The starting design is an antibody Fv whose loops sit across a strand of the target, a bacterial UPF0033 domain-containing protein. The heavy chain also reaches a neighbouring helix, while the light chain extends over other strands.

Target sequence: MMSGAPEQTVESLDLKGEVCPYTFVKTKLALEELQSGQVLRVIVDNPGSAANVPRSLHSEGHVVVDVTQLNDTDWAITVKKA

Starting design: VH: QVQLQESGPGLVKPSETLSLTCTVSGFSVRKYSIHWVRQAPGKGLEWLGVIFPLGDTYYNTPFTSRLTISVDTSKNQFSLKLSSVTAADTAVYYCARNDNMAFDHWGQGTLVTVSS VL: EIVLTQSPDFQSVTPKEKVTITCRASQSVNNYLHWYQQKPDQSPKLLIKHVNQLQSGIPSRFSGSGSGTDFTLTINSLEAEDAATYYCQQINSYPWTFGQGTKLEIK

The predicted pose of the binder on its target:
């Protein structure tokens, strides 16, 4: 009954196979569906997106909490919607 | 086994640049963000900044003009440089690994004293 | 910048007593609040993340609660080795900040 708080579980968005700028555009669209304080975990499989998506999210005012390499090709970007 | 170890000169003269190294083992510098935190003698913890695996940095506001955090992936080392130091910069400096949004491992810290 | 204010700054306590330390944030940090323990001449050690998630290897006498702006660290039956300084930390927004610390001493 306490669902709907800003501290909900982390949403996940799998963007393996996508490239910039579509990885950022799709991340931005997913964040628009969230409320302030909610967290999105985005999976990308290329170093360009792993570098540029966090920078773009930060420049738009979101909080990039972490960037974690999952394996040799995949990265998880954890971002909190501002 | 995850380990972080800070090293540096211990004593730095006013107006000069404080330069520290954090050497890590048990994990790859490319897989975790590293934060720097300092603690003046008898005082609390002060967050200085973060470097992400691909090199981006965020710095605490008072330090944006003086602080540089960098990484040398070939040496598994992170570096901190703080320019134009004063006695107020005397502190124990820590590097810490961020994992799952918290600092799960810290170095032992290294004391830097700014004195003539 | 989010300021974290801890209370009390210092407390002298008797073993086996319950100890409560509070942390108040200047604005909501949701559940993005952690607790660290720092013993004399040692590095900080992570105790609890995200308000109430006790880290592996930390005794069950430690617990955390709260949300938004008001948070509490509780030690239900204090032991001598718990003499330390305790810090809350918010990771809701940059810059990340710590409370000023609460020092516990054993009577």
């Amino acid at each position: 009954m306490m669902s709907g708080a800003p501290e909900q579980t982390v949403e996940s968005l799998d963007l393996k196979g996508e490239v910039c700028p579509y990885t950022f555009v799709k991340t931005k669209l997913a964040l628009e569906e969230l409320q302030s304080g909610q967290v999105l975990r985005v999976i990308v499989d290329n170093p360009g997106s792993a570098a540029n998506v966090p920078r773009s999210l930060h420049s738009e005012g979101h909080v990039v909490v972490d960037v974690t390499q999952l394996n040799d090709t995949d990265w998880a970007i954890t971002v909190k919607k501002a | 086994q995850v380990q972080l170890q800070e090293s540096g000169p211990g004593l730095v003269k006013p107006s000069e640049t404080l330069s520290l190294t954090c050497t890590v083992s048990g994990f790859s510098v490319r897989k975790y963000s590293i934060h720097w935190v300092r603690q003046a003698p008898g005082k609390g913890l002060e967050w200085l900044g973060v470097i992400f695996p691909l090199g981006d940095t965020y710095y605490n506001t008072p330090f944006t003009s003086r602080l540089t955090i960098s990484v040398d992936t070939s040496k598994n080392q992170f570096s901190l440089k703080l320019s134009s130091v004063t006695a107020a910069d005397t502190a124990v400096y820590y590097c810490a690994r961020n994992d799952n949004m918290a600092f799960d491992h810290w170095g032992q810290g290294t004391l830097v004293t700014v004195s003539s | 910048e989010i300021v974290l204010t801890q209370s009390p700054d210092f407390q002298s306590v008797t073993p086996k007593e319950k100890v409560t330390i509070t942390c108040r944030a200047s604005q909501s940090v949701n559940n993005y609040l952690h607790w660290y323990q720092q013993k004399p001449d040692q590095s900080p050690k992570l105790l609890i993340k995200h308000v109430n998630q006790l880290q592996s290897g930390i005794p069950s006498r430690f617990s955390g609660s709260g949300s938004g702006t008001d948070f509490t660290l509780t030690i239900n039956s204090l032991e001598a080795e718990d003499a330390a300084t305790y810090y809350c930390q918010q990771i809701n927004s940059y810059p990340w900040t710590f409370g000023q610390g609460t020092k516990l001493e054993i009577k």

Numbering is sequential along each chain. Target Val63 to Gln69 runs through the middle of the site, with the helix residues Arg55 and His58 on one side and Val39 and Lys80 on the other. All structures and outcomes here are computed, so each verdict reflects a prediction rather than an experiment.

## Heavy Ser33Arg

Heavy Ser33, in CDR-H1, hydrogen bonds to target Asp66. What happens when Ser33Arg offers that acid a positive partner? The mutant scores far below the starting design, and no reliable binding pose emerges. The charges match, but arginine is probably too long for a space that serine already spans.

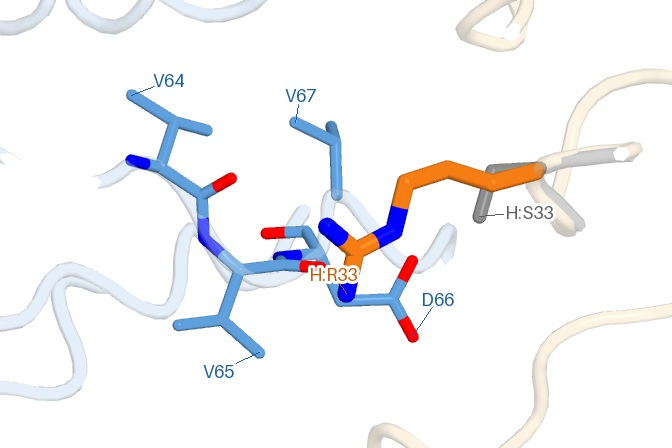
Heavy Ser33Arg is overlaid on the earlier pose near target Asp66, with the old side chain gray, the new one orange and target residues blue. In every panel, a dashed line is a polar contact in that particular model; the text counts only contacts that most of the models share.

## Heavy Asn98Ser

Heavy Asn98, in CDR-H3, only grazes target Val65 and Asp66. Does shortening it with Asn98Ser matter? The predicted effect is strongly negative, and the antibody's placement becomes uncertain. A smaller side chain may leave a gap against the central strand.

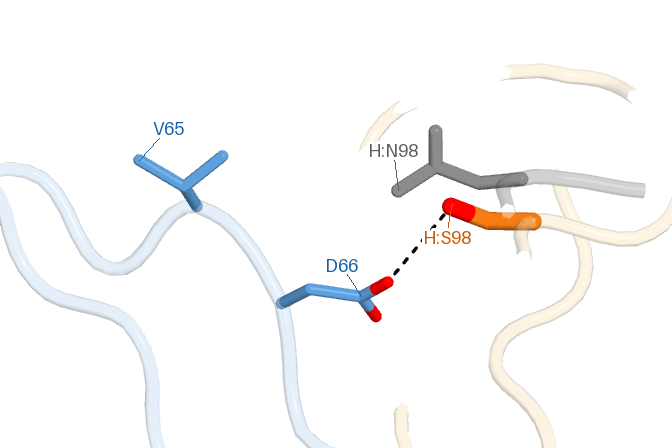
Heavy Asn98Ser is shown beside target Val65 and Asp66.

## Heavy Tyr58Leu and light Asn92Leu

Heavy Tyr58 in CDR-H2 rests against target His58 and hydrogen bonds to it, while light Asn92 in CDR-L3 hydrogen bonds to target Lys80. How do the hydrophobic replacements Tyr58Leu and Asn92Leu fare? The modelled interaction gets much weaker, with no dependable pose. Leucine side chains cannot hydrogen bond, which could matter at either site.

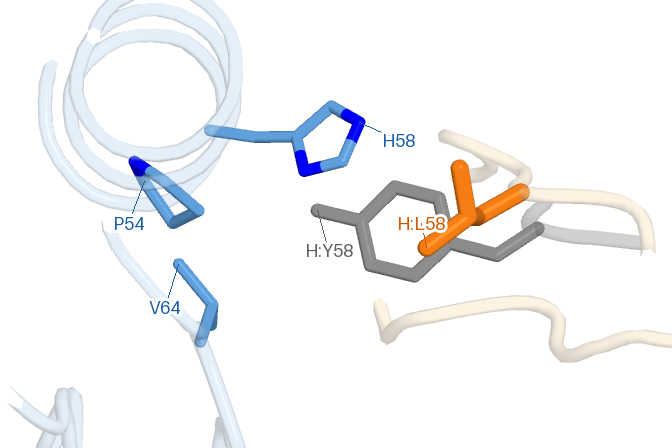
Heavy Tyr58Leu appears with target Pro54, His58 and Val64.

## Light Tyr94Phe

Light Tyr94, in CDR-L3, lies against target Val63 and hydrogen bonds to the backbone of Val64. What follows when Tyr94Phe removes just its hydroxyl? The mutant scores far below the running best and cannot be placed with confidence. The hydroxyl probably anchors the loop to the strand.

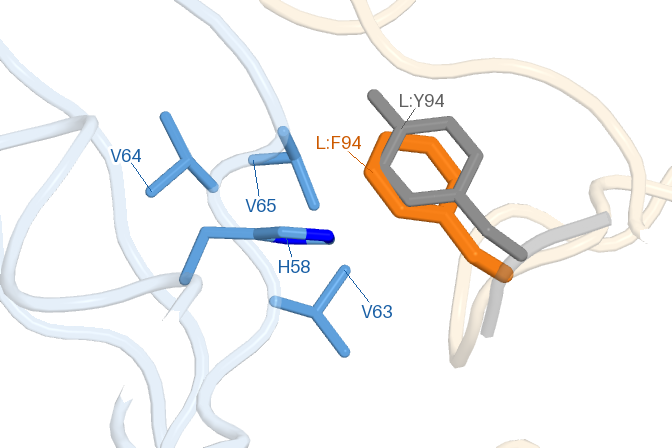
Light Tyr94Phe is drawn with target His58 and Val63 to Val65.

## Heavy Phe52Ser and Tyr58Gln

In CDR-H2, heavy Phe52 contacts target Val64, and heavy Tyr58 meets target His58. How does the loop respond to the smaller, polar Phe52Ser and Tyr58Gln? The predicted effect is sharply negative, leaving the pose unresolved. Lost aromatic surface is a plausible cause, though the two mutations cannot be separated.

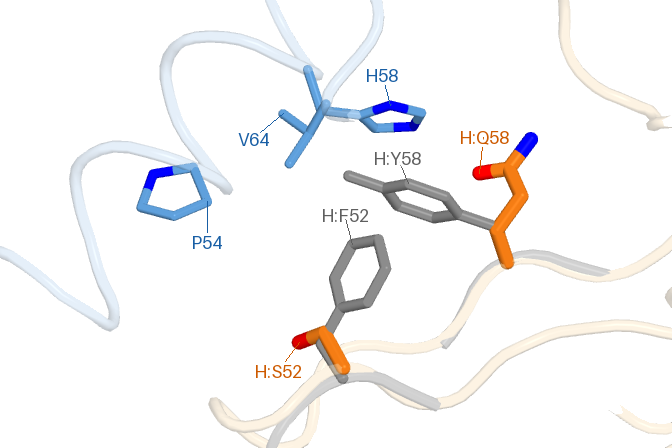
Heavy Phe52Ser and Tyr58Gln are overlaid on the earlier pose near target Pro54, His58 and Val64.

## Heavy Ser33Arg and Tyr58Ser

Heavy Ser33Arg enlarges the partner of target Asp66, while heavy Tyr58Ser shrinks the partner of target His58. What is their combined effect? The modelled interaction gets far weaker, and no trustworthy pose appears. Ser33Arg does comparable damage alone, so this says little about Tyr58Ser.

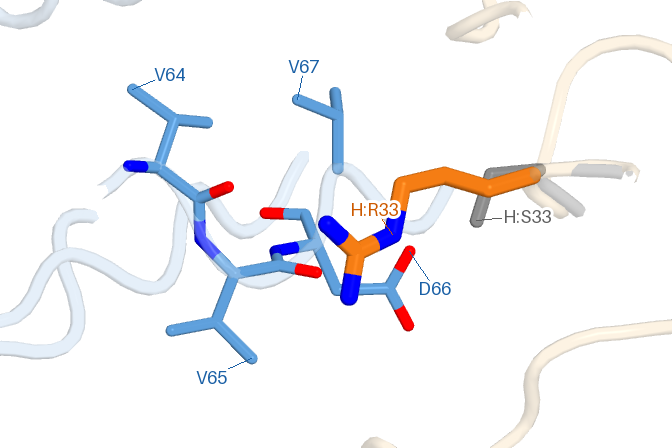
Heavy Ser33Arg is superimposed on the earlier pose beside target Val64 to Val67.

## Heavy Lys31Ser

Heavy Lys31, in CDR-H1, leans on target Gln69. What does trimming it with Lys31Ser do? The mutant scores above the starting design and becomes the running best. Ser31 only brushes target Val67, Thr68 and Gln69. Across the interface, target Lys80 gains a hydrogen bond to the backbone of light Ile91 and loses one to the side chain of light Asn92. A compact residue may let the loop settle more easily, but the contacts offer no clear explanation.

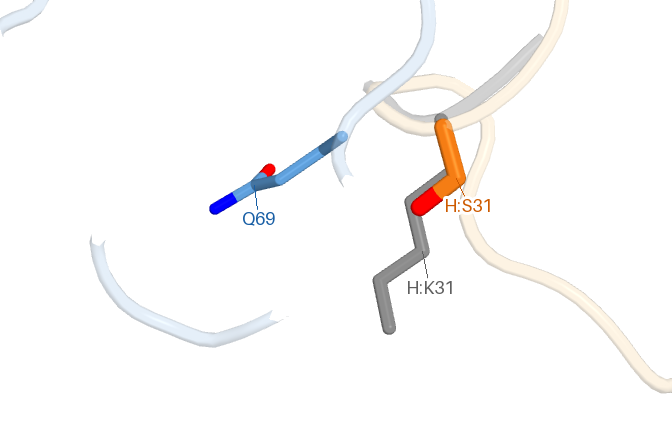
Heavy Lys31Ser is shown next to target Gln69.

## Heavy Tyr58Asn and light Tyr94Thr

Heavy Tyr58 engages target His58, and light Tyr94 engages target Val63 and Val64. Can Tyr58Asn and Tyr94Thr do these jobs with shorter polar groups? The predicted effect is negative. Asn58 still contacts His58 and Thr94 skims Val63, but both hydrogen bonds disappear, probably for lack of reach. New contacts from heavy Phe52 to target Val67 and heavy Leu54 to target Pro47 do not compensate.

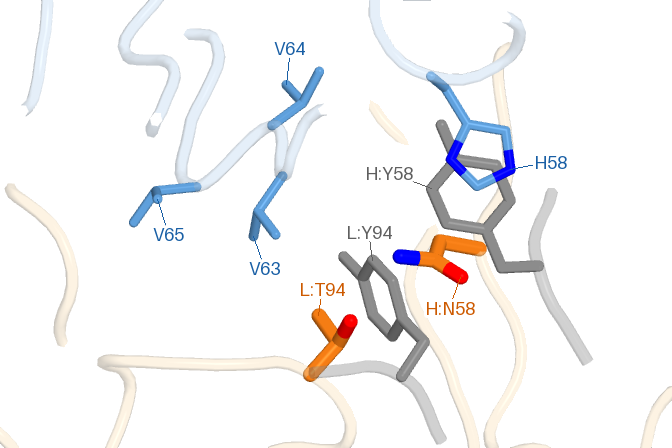
Heavy Tyr58Asn and light Tyr94Thr appear with target His58 and Val63 to Val65.

## Light Tyr32Arg

Light Tyr32, in CDR-L1, lies against target Val39 and Lys80 and hydrogen bonds to the backbone of Gly37. How does Tyr32Arg suit this patch? It scores far below the running best, without a reliable pose. Losing the ring and bringing a positive charge near Lys80 may both contribute.

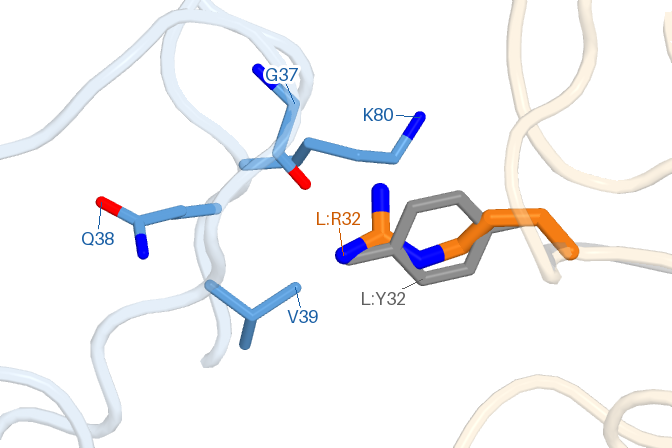
Light Tyr32Arg is overlaid on the earlier pose near target Gly37, Val39 and Lys80.

## Heavy Tyr32Thr and Phe52Gln

Heavy Tyr32 in CDR-H1 hardly reaches target Thr68, whereas heavy Phe52 now covers target Val64, Val65 and Asp66. What comes of Tyr32Thr with Phe52Gln? The modelled interaction gets much weaker, and the pose is uncertain. Glutamine likely covers the strand less well than phenylalanine, although Tyr32 might also support its own loop.

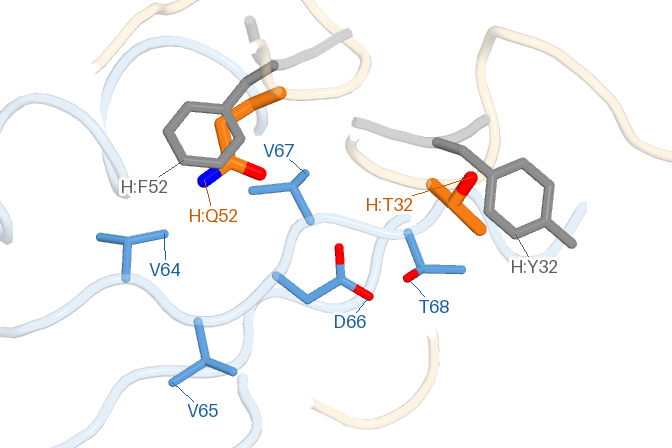
Heavy Tyr32Thr and Phe52Gln are drawn along target Val64 to Thr68.

## Heavy Ser31Leu and light Tyr32Asp

Heavy Ser31 lightly touches target Val67 to Gln69, and light Tyr32 contacts target Gly37, Val39 and Lys80. What if Ser31Leu adds bulk while Tyr32Asp puts an acid near the lysine? The predicted effect is strongly negative, with no convincing placement. A possible salt bridge may not replace the ring's packing, or leucine may crowd the heavy loop.

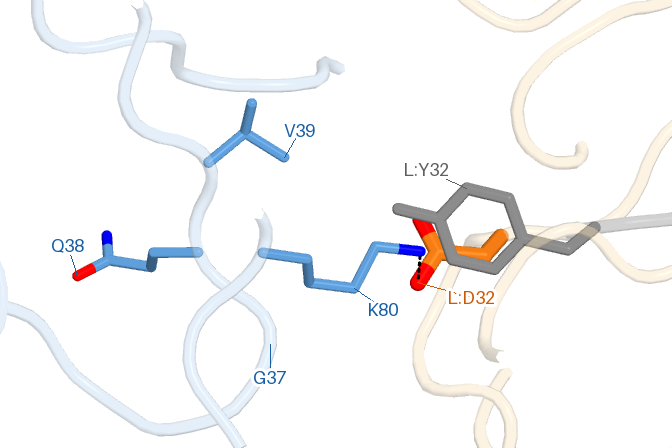
Light Tyr32Asp is shown with target Gly37, Val39 and Lys80.

## Heavy Ser31Leu and light Tyr94Phe

Heavy Ser31Leu changes the residue skirting target Gln69, and light Tyr94Phe removes the hydroxyl bonded to target Val64. How does this more hydrophobic pair compare? It scores far below the running best and yields no dependable pose. That agrees with Tyr94Phe alone, leaving the leucine's role unclear.

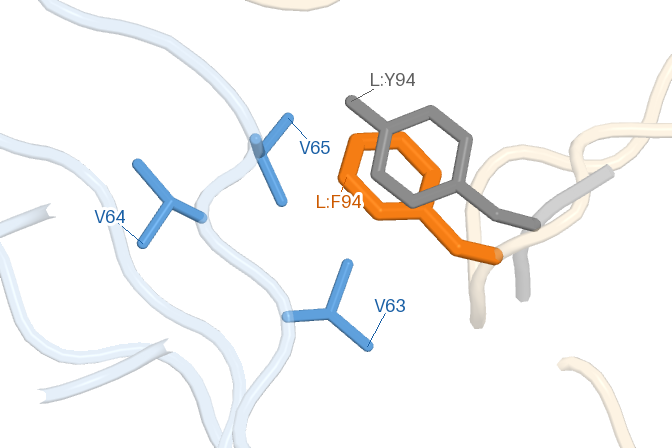
Light Tyr94Phe appears beside target Val63 to Val65.

## Heavy Phe52Val and light Asn92Asp

Heavy Phe52 spans target Val64 to Asp66, and the backbone of light Asn92 hydrogen bonds to target Lys80. Where does Phe52Val with Asn92Asp lead? The modelled interaction gets weaker. Asp92 keeps the backbone bond and adds packing and a salt bridge with Lys80, but Val52 rests only on target Val67. Heavy Ser33 trades its bond to target Asp66 for one to the Val67 backbone, among other shifts. This rearrangement around the missing ring may outweigh the new charge pair.

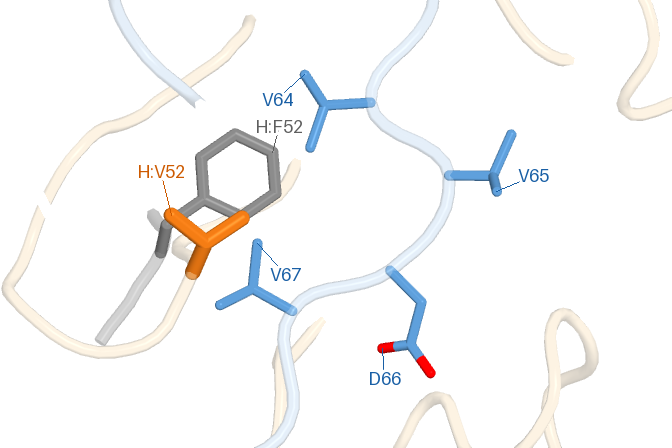
Heavy Phe52Val is drawn with target Val64 to Val67.

## Heavy Asn98Leu and light Asn52Ser

Heavy Asn98 grazes target Val65 and Asp66, while light Asn52 in CDR-L2 has no consistent target contact. What do Asn98Leu and Asn52Ser bring? The predicted effect is positive, and both enter the running best. Leu98 presses against Val65 and Asp66, Ser52 still lacks a steady contact, and light Ile91 loses its bond to target Lys80. Better hydrophobic filling by leucine would fit the earlier serine result, though neither mutation is tested alone.

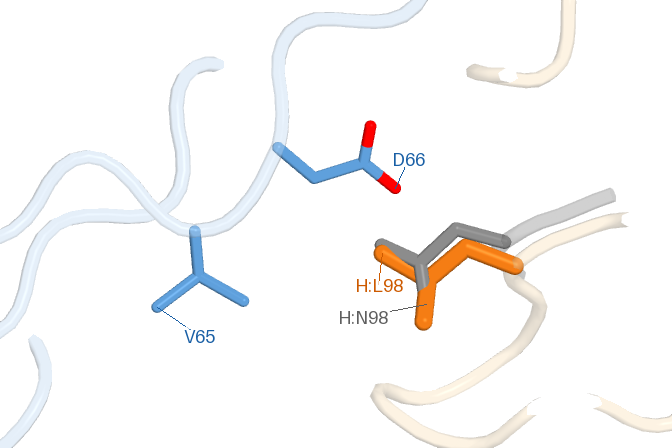
Heavy Asn98Leu is shown beside target Val65 and Asp66.

## Light Tyr32Leu and Ile91Tyr

Light Tyr32 covers target Gly37, Val39 and Lys80, and light Ile91 in CDR-L3 just reaches that lysine. What happens when Tyr32Leu removes one ring and Ile91Tyr adds another? The mutant scores far below the running best, with its pose in doubt. Leucine may be a poor substitute for a flat ring, or the new tyrosine may crowd the site.

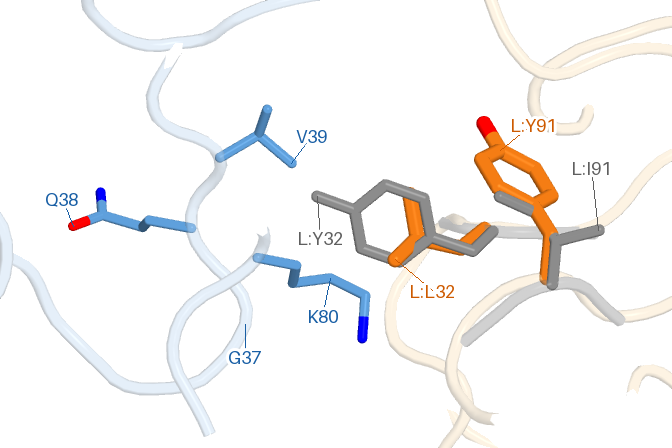
Light Tyr32Leu and Ile91Tyr are overlaid on the earlier pose near target Gly37, Val39 and Lys80.

## Light Gln53Glu

Light Gln53, in CDR-L2, makes no lasting contact with the target. Does adding a charge through Gln53Glu make a difference? The predicted effect is about neutral, so the running best keeps glutamine. Glu53 only brushes target Gln8, and its charge probably stays exposed to water.

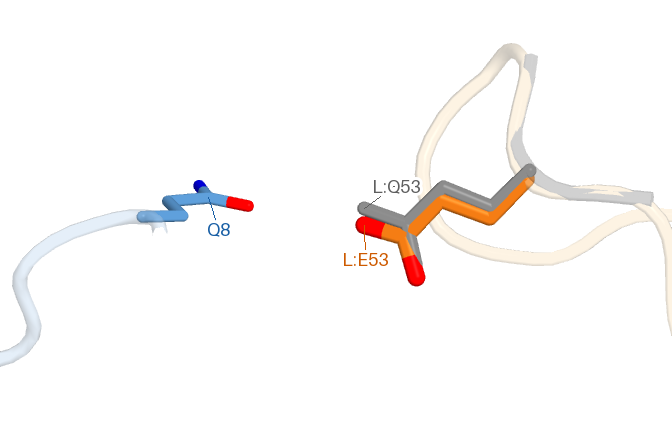
Light Gln53Glu appears near target Gln8.

## Heavy Arg30Ser and light Tyr32Phe

Heavy Arg30 in CDR-H1 shares a backbone hydrogen bond with target Gln69. Light Tyr32 bonds to target Gly37 and lies against it, Val39 and Lys80. How do Arg30Ser and Tyr32Phe fare together? The modelled interaction gets stronger, and both are kept. Phe32 loses the Gly37 contact but retains Val39 and Lys80, suggesting that the ring matters more than the hydroxyl. Ser30 scarcely touches Gln69, whose backbone now bonds to the backbone of heavy Ser31 instead of its side chain. Heavy Phe52 loses its packing with target Val64 and Val65. These shifts do not clearly explain the gain, and neither mutation can take sole credit.

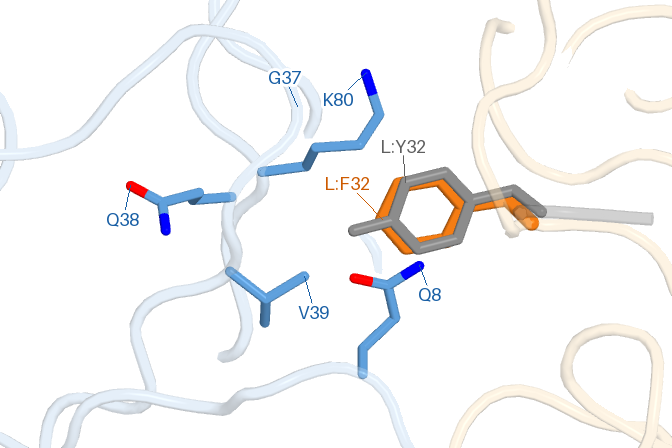
Light Tyr32Phe is drawn with target Gln8, Gly37, Val39 and Lys80.

## What the target favors

The best design overall carries heavy Arg30Ser, Lys31Ser and Asn98Leu with light Tyr32Phe and Asn52Ser. It scores far above the starting design, and its interface is predicted with confidence.

Final design: VH: QVQLQESGPGLVKPSETLSLTCTVSGFSVSSYSIHWVRQAPGKGLEWLGVIFPLGDTYYNTPFTSRLTISVDTSKNQFSLKLSSVTAADTAVYYCARLDNMAFDHWGQGTLVTVSS VL: EIVLTQSPDFQSVTPKEKVTITCRASQSVNNFLHWYQQKPDQSPKLLIKHVSQLQSGIPSRFSGSGSGTDFTLTINSLEAEDAATYYCQQINSYPWTFGQGTKLEIK

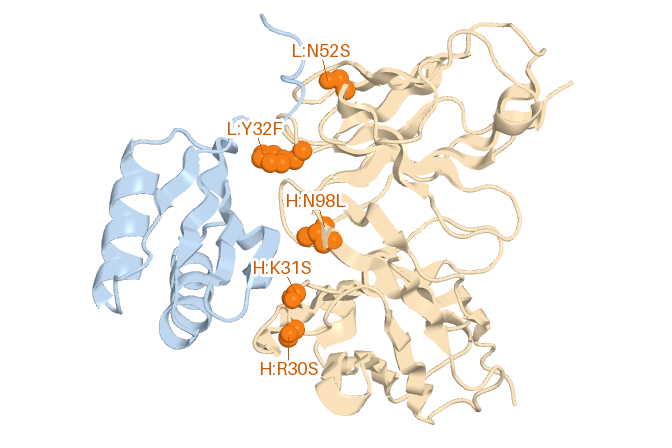
The final complex shows the target in pale blue and the binder in pale orange, with side chains that differ from the start as orange spheres.

Along the central strand, the predictions favor hydrophobic packing held in place by precise hydrogen bonds. Heavy Phe52, Pro53, Leu98 and Met101 and light Trp96 cover target Val65 to Val67. A small heavy Ser33 bonds to target Asp66, and light Tyr94 uses its hydroxyl to reach the backbone of target Val64.

At the helix, the favored design keeps hydrophobic heavy Leu54 on target Ala50 and Ala51, acidic heavy Asp56 opposite target Arg55, and aromatic heavy Tyr58 on target His58. On the other flank, the predictions favor an aromatic ring at light position 32 against target Val39 and Lys80, with light Asn92 hydrogen bonding to that lysine. Near target Gln69, they prefer serine to lysine at heavy position 31.

The predictions argue against arginine at heavy 33 or light 32, shrinking heavy 98, and removing the hydroxyl of light Tyr94. Every mutant lacking a ring at heavy 52, heavy 58 or light 32 also scores below its running best, though most carry a second mutation. On this surface, preserving fit appears more useful than adding a complementary charge.